The starting design was a 65-residue minibinder that laid two helices against acetoacetyl-CoA synthetase from Entelegynae spiders.

Target sequence, possibly a single domain of the enzyme: MLKQYGDTLSPDDIYIAIDHIKELKDYICVCQDSVCDDPRNILFVQLKKGCAFTPEVKEEIKKSIQQELSAISVPEVIMEVPGIPRNINNKRMESLVKKIVMTNAIPEVTNIRNPDCLKYFCDIPEIVNYK

Starting binder sequence: GEEEEEEELLRRMRQKILRLYREGRRAEVEQYKRIYMELRDAEQFGDREERQRIIRENRRFLAQQ

This is the structural model for those sequences.
């Protein structure tokens, strides 16, 4: 599921490593495939109300992943979004987010609690320009 | 109370998972990881009935830890 450099790496491994960070409300991690460059992992984070995505929060995320997993497990891209897609069973929809990241389009989707957040994964310059 | 006991359970489970990662025992983490993430998802959405169901259905496994 995620880019691997040795041991298997799943999104849940990332989530458990950062689960203690109080500024984060939710998060989702996917792998962006590329024609020209190596695949890379992208971690999207949603902040709690009143919290900002500061360099200090970003560094705490990186440090937590490095310390609990490994330096190579740290996602190459870490960015803020207003919401994380969850299905009606309250599960993160990683496959949906990956499809949006890869195609820059929102597919027809059912059984999603918060469909209005999907637009925030489109038209992100750093993602769209990664070839 | 009950809420404090559940919070302590989650903390112990997370610490166990992280310890297994450090020890290179990733095959053993999968059941802990599944249960932990189910409980965290239920907590995040305030689904008390789902949280209790998960604890009940995994009671034997959780008690051994």
């Amino acid at each position: 599921m995620l880019k691997q450099y040795g041991d298997t790496l799943s999104p849940d491994d990332i989530y458990i490593a950062i689960d203690h960070i109080k500024e984060l409300k939710d998060y989702i991690c996917v792998c962006q495939d590329s024609v020209c460059d190596d695949p890379r992992n992208i971690l999207f984070v949603q902040l709690k109300k009143g919290c900002a995505f500061t360099p200090e929060v970003k560094e705490e995320i990186k440090k937590s992943i490095q310390q609990e997993l490994s330096a190579i497990s740290v996602p190459e891209v870490i960015m803020e979004v207003p919401g994380i897609p969850r299905n009606i069973n309250n599960k993160r929809m990683e496959s949906l987010v990956k499809k949006i990241v890869m195609t820059n389009a929102i597919p027809e989707v059912t059984n999603i609690r918060n469909p209005d957040c999907l637009k925030y994964f489109c038209d992100i310059p750093e993602i769209v320009n990664y070839k | 109370g009950e809420e404090e006991e559940e919070e302590e359970l989650l903390r112990r489970m997370r610490q166990k998972i992280l310890r297994l990662y450090r020890e290179g025992r990733r095959a053993e983490v999968e059941q802990y990881k599944r249960i932990y993430m189910e409980l965290r998802d239920a907590e995040q959405f305030g689904d008390r009935e789902e949280r209790q169901r998960i604890i009940r259905e995994n009671r034997r496994f959780l008690a051994q830890q």

Both helices converged on target Ile16, which was flanked by the acidic Asp12, Asp13 and Asp19. The first helix also reached target Glu68 and Leu69, while the second extended to a basic patch of target Arg86, Lys91 and Arg92. All structures and binding changes described here were predicted by a model, not measured. Each variant carried one replacement in the binder and was compared with the template, the best design up to that point.

The first variant, Leu18→Val, altered a first-helix residue that rested against target Glu68. The model estimated that it greatly diminished binding. Valine only grazed Glu68, and binder Arg26 lost its hydrogen bond to the backbone of target Thr8. The shorter side chain probably could not span the gap, and its β-branching is also less suited to a helix.

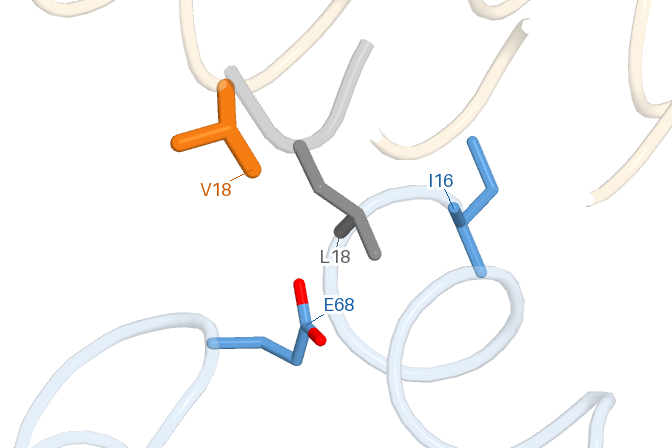
Leu18→Val near target Ile16 and Glu68, with the old side chain in gray, the new one in orange and target residues in blue. These views use one predicted model apiece and draw its polar contacts as dashes; a bond that most other predictions lack is treated as absent in the text.

Asp41→Glu lengthened a second-helix side chain that formed salt bridges with target Arg86, Lys91 and Arg92. Predicted binding was weaker. Glutamate kept the bridge to Lys91 and made a backbone hydrogen bond with target Asn90, but lost the arginines. The extra methylene apparently moved the charge away from the center of the basic patch.

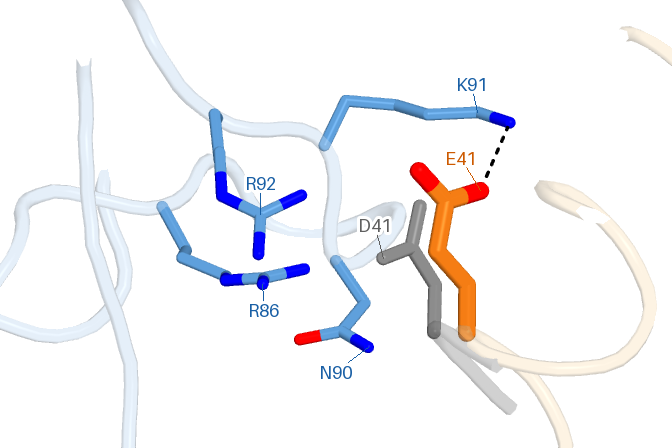
Asp41→Glu with target Arg86, Asn90, Lys91 and Arg92.

Leu18→Phe put an aromatic ring in place of the leucine lying against target Glu68. In silico, affinity improved, and this variant became the template. The ring packed against target Ile16, Ala17, Glu68 and Leu69. This broader nonpolar contact seemed to outweigh the loss of hydrogen bonds from binder Arg14 to target His20 and the nearby backbone.

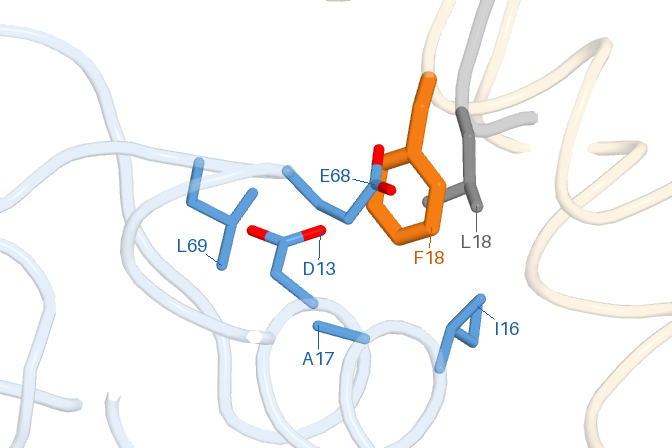
Leu18→Phe with target Ile16, Ala17, Glu68 and Leu69.

Gln44→Glu charged a second-helix residue that hydrogen-bonded to the backbone of target Lys25. The model estimated a large loss of binding. Glutamate formed a salt bridge with Lys25 but lay close to target Asp26. Repulsion from that aspartate, together with the loss of the amide as a hydrogen-bond donor, probably cost more than the bridge returned.

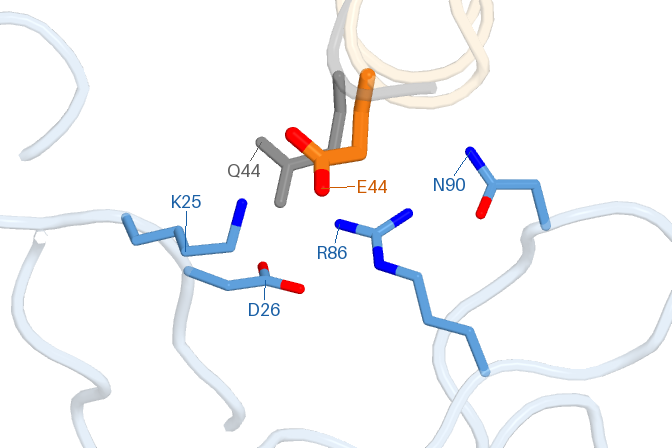
Gln44→Glu beside target Lys25 and Asp26.

Tyr21→Leu replaced a first-helix residue that hydrogen-bonded to target Asp13 and packed against both it and target Leu69. Binding was predicted to be stronger, and the replacement was carried forward alongside Phe18. Leucine made only faint contact with either partner, so its own contacts did not explain the gain. Binder Arg14, however, regained hydrogen bonds to the backbone of target Ile16 and Ala17 and formed a salt bridge with target Asp19. The smaller side chain may have let the helix settle more favorably.

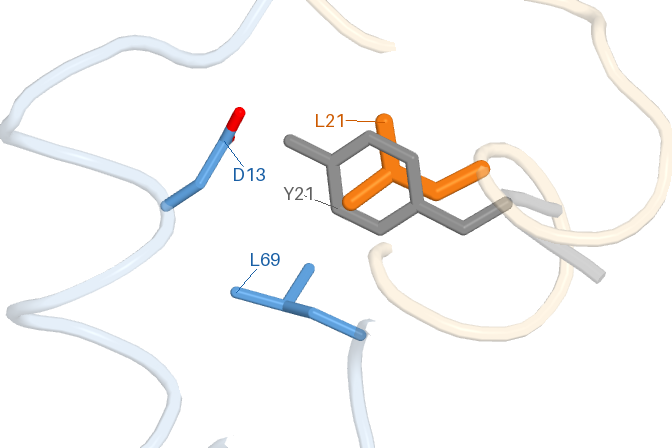
Tyr21→Leu near target Asp13 and Leu69.

Phe45→Met exchanged a second-helix ring, then lying against target Asn90 and Arg113, for a flexible chain. Computed affinity was about on par with the template, which was retained. Methionine kept only the Asn90 contact, and binder Gln44 shifted its hydrogen bonding from target Asp26 and Arg86 to Asn90. The ring thus appeared dispensable at this edge of the interface.

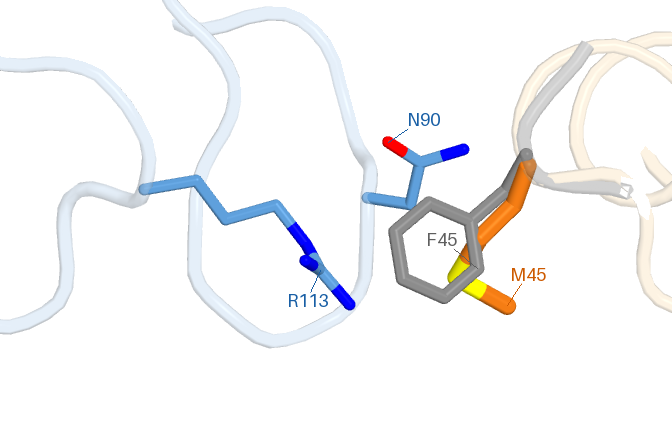
Phe45→Met with target Asn90 and Arg113.

Phe18→Gln placed a polar side chain where the ring touched target Ile16, Ala17, Glu68 and Leu69. By the model's estimate, binding fell sharply. Glutamine packed against Glu68 and hydrogen-bonded to it but left the nonpolar residues. As with valine, the result suggested that position 18 depended on covering hydrophobic surface, for which a hydrogen bond was a poor substitute.

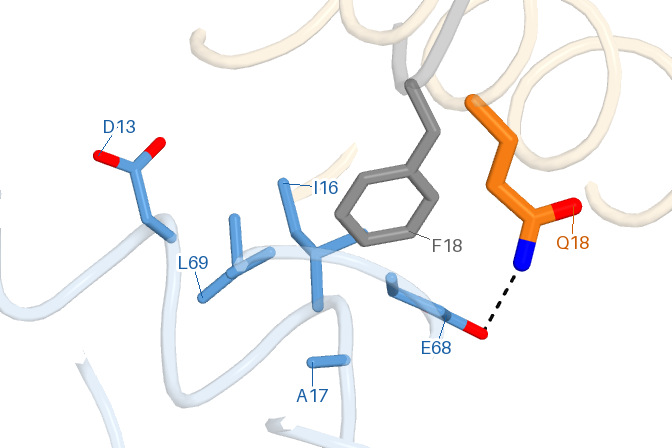
Phe18→Gln with target Ile16, Ala17, Glu68 and Leu69.

Leu10→Lys changed a first-helix residue that had no stable contact with the target. Predicted binding was stronger, and Lys10 joined Phe18 and Leu21 in the template. Lysine took over the salt bridge to target Asp19 from binder Arg14. Binder Arg40 also rearranged, hydrogen-bonding to target Tyr27 and the backbone of Lys25, although it approached the like-charged target Arg86. Adding a long, positive side chain beside an acidic surface was the likely benefit.

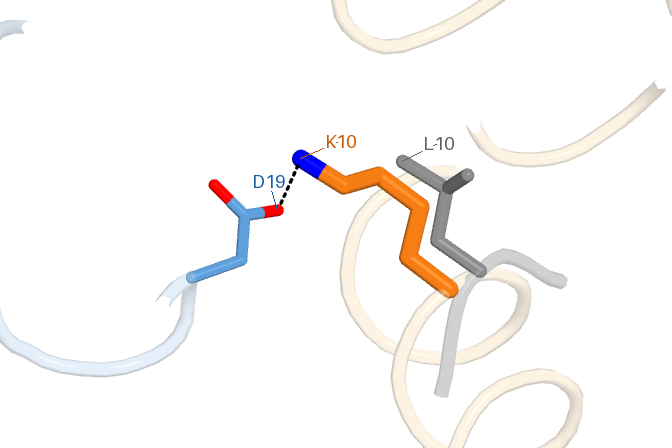
Leu10→Lys near target Asp19.

Phe18→Leu restored the original residue in this newer template, where the ring still lay across target Ile16, Ala17, Glu68 and Leu69. In silico, affinity declined. Leucine reached all of these except Leu69, and among other shifts, binder Lys10 lost its bridge to target Asp19. Phenylalanine was therefore favored over leucine in both backgrounds, probably because it filled the site more completely.

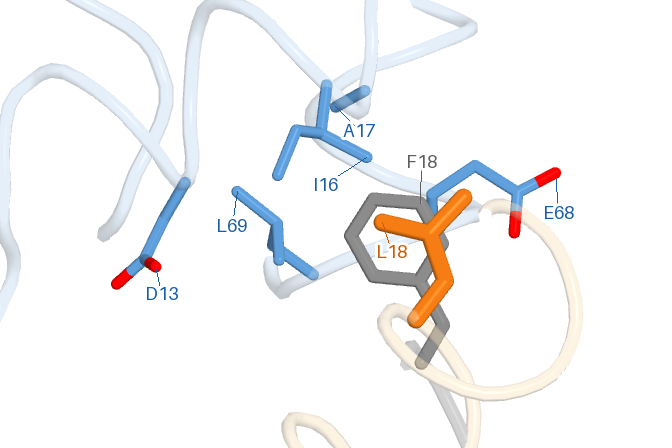
Phe18→Leu with target Ile16, Ala17, Glu68 and Leu69.

Met37→Glu introduced an acid where the second helix packed against target Asp12, Tyr15 and Ile16. The model estimated that binding was greatly diminished. Glutamate gave up that packing and sat near the negative charge of Asp12. It did pair with target Arg92, but binder Asp41 lost its own bridge to that residue. The variant seemingly traded nonpolar contact for repulsion and a borrowed salt bridge.

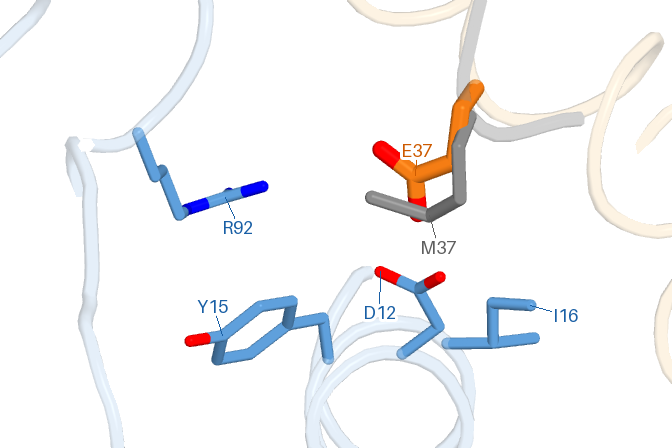
Met37→Glu with target Asp12, Tyr15, Ile16 and Arg92.

Gln44→Phe enlarged a residue that by then rested against target Asp26 and Arg86. Predicted binding was weaker. The ring kept both contacts and added target Lys25, but binder Arg40 lost its hydrogen bond to the Lys25 backbone, and the bridge from binder Lys10 disappeared. A bulky hydrophobic group probably suited these charged surroundings less well than a neutral amide.

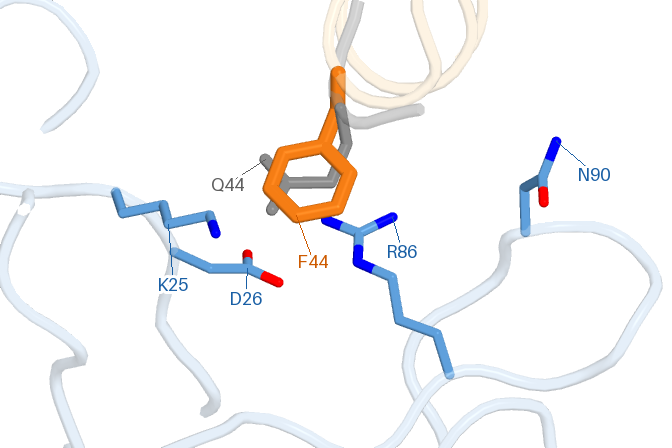
Gln44→Phe with target Lys25, Asp26 and Arg86.

Lys33→Met removed the charge from a second-helix residue that hydrogen-bonded to target Ser10, paired with Asp13 and lay against Ile16. Computed affinity dropped far below that of the template. Methionine packed against target Asp12 and Ile16 but made neither polar interaction. Binder Arg26 picked up a bridge to Asp13, while binder Lys10 and Arg40 lost polar contacts. Lysine's combination of a nonpolar stem and a charged tip appeared to be what this position needed.

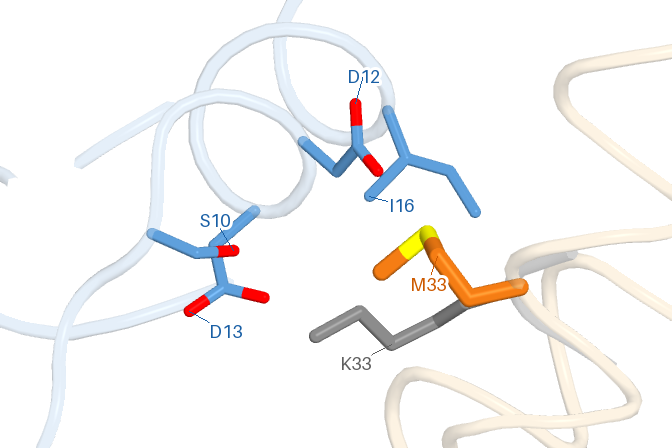
Lys33→Met with target Ser10, Asp12, Asp13 and Ile16.

Asp41→Gln neutralized the residue that bridged target Arg86, Lys91 and Arg92. The model estimated that it diminished binding. Glutamine hydrogen-bonded to the backbone of target Asn89 and touched Asn90 and Lys91, but the salt bridges were gone. Taken with the glutamate variant, this suggested that both the charge and the short reach of aspartate mattered.

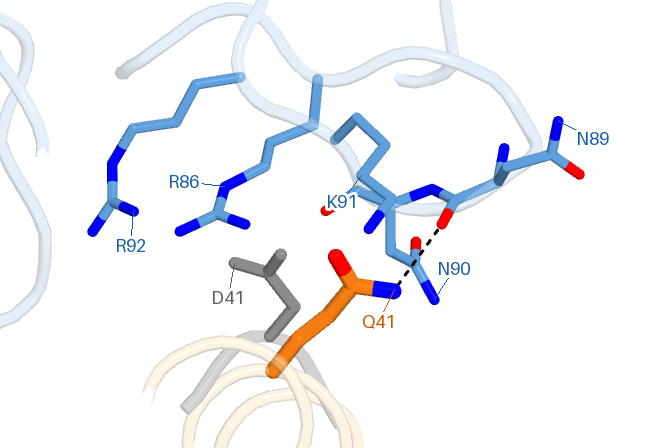
Asp41→Gln with target Arg86, Asn89, Asn90, Lys91 and Arg92.

Tyr36→Gln replaced a second-helix ring that lay against target Ile16 and Asp19 and hydrogen-bonded to the latter. Binding was predicted to be much weaker. The model could not place this binder reliably, so no new contacts could be read. Glutamine can donate a hydrogen bond, but presumably could not replace the ring's packing.

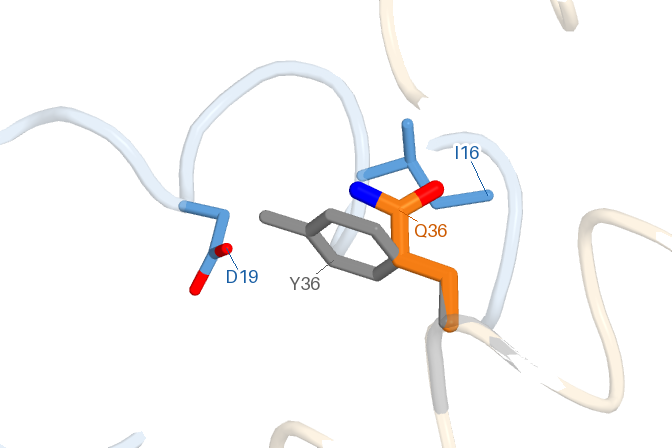
Tyr36→Gln with target Ile16 and Asp19.

Tyr36→Arg put a positive charge at the same position, where tyrosine contacted target Ile16 and Asp19. In silico, affinity declined steeply, and the binder's placement was again uncertain. Although arginine could in principle pair with Asp19, the two results together suggested that the rigid aromatic ring helped to seat the helix.

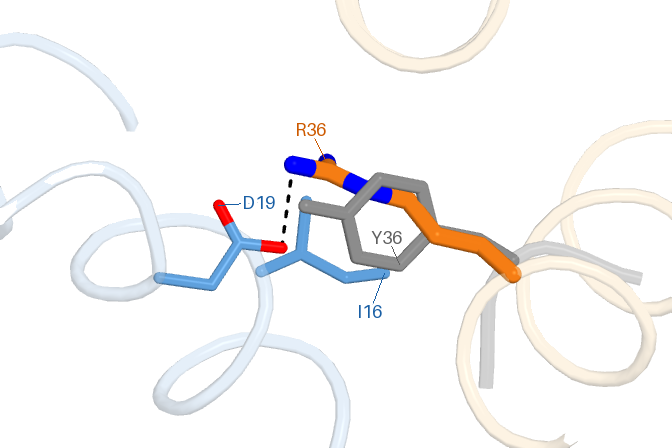
Tyr36→Arg with target Ile16 and Asp19.

Met37→His set a polar ring where methionine touched target Asp12, Tyr15 and Ile16. The model estimated a large fall in binding. Histidine hydrogen-bonded to Asp12 and packed against it and Ile16, but missed Tyr15, and binder Lys10, Arg26 and Arg40 lost polar contacts. Like the glutamate variant, it pointed to a preference for a flexible nonpolar chain that could reach Tyr15.

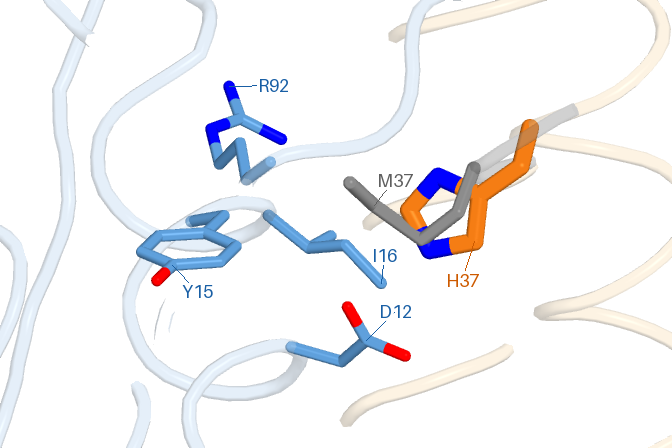
Met37→His with target Asp12, Tyr15 and Ile16.

The best design overall combined Leu10→Lys, Leu18→Phe and Tyr21→Leu. Its predicted binding was far stronger than that of the starting design, and its interface was modelled with confidence.

Final binder sequence: GEEEEEEELKRRMRQKIFRLLREGRRAEVEQYKRIYMELRDAEQFGDREERQRIIRENRRFLAQQ

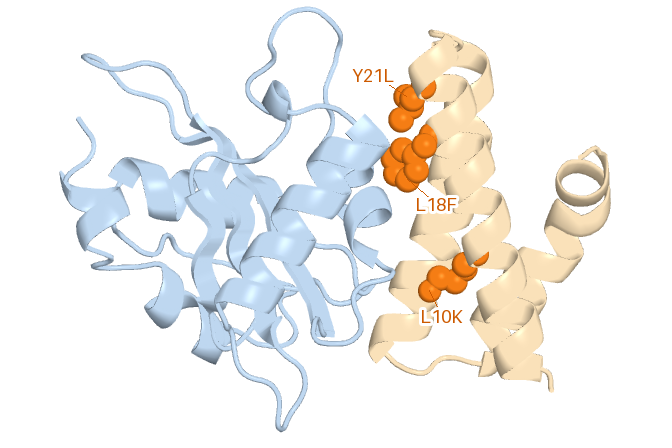
The final complex, with the target in pale blue, the binder in pale orange and the side chains that differ from the start as orange spheres.

The predictions favored a binder that covered target Ile16 and its neighbors with a large hydrophobic ring at position 18, tyrosine at 36 and methionine at 37. Around this core, they favored charges complementary to the target: lysine at 10 for Asp19, lysine at 33 for Asp13 and Ser10, and a short aspartate at 41 for Arg86, Lys91 and Arg92. Leucine was preferred to tyrosine at binder position 21, a neutral amide did best at 44, and 45 accepted either phenylalanine or methionine. The changes to avoid were smaller or more polar residues in the core, acids beside target Asp12 or Asp26, a bulky ring at 44, loss of charge at 33 or 41, and a longer acid at 41. A new hydrogen bond or salt bridge was not enough to improve predicted binding when it came at the cost of core packing.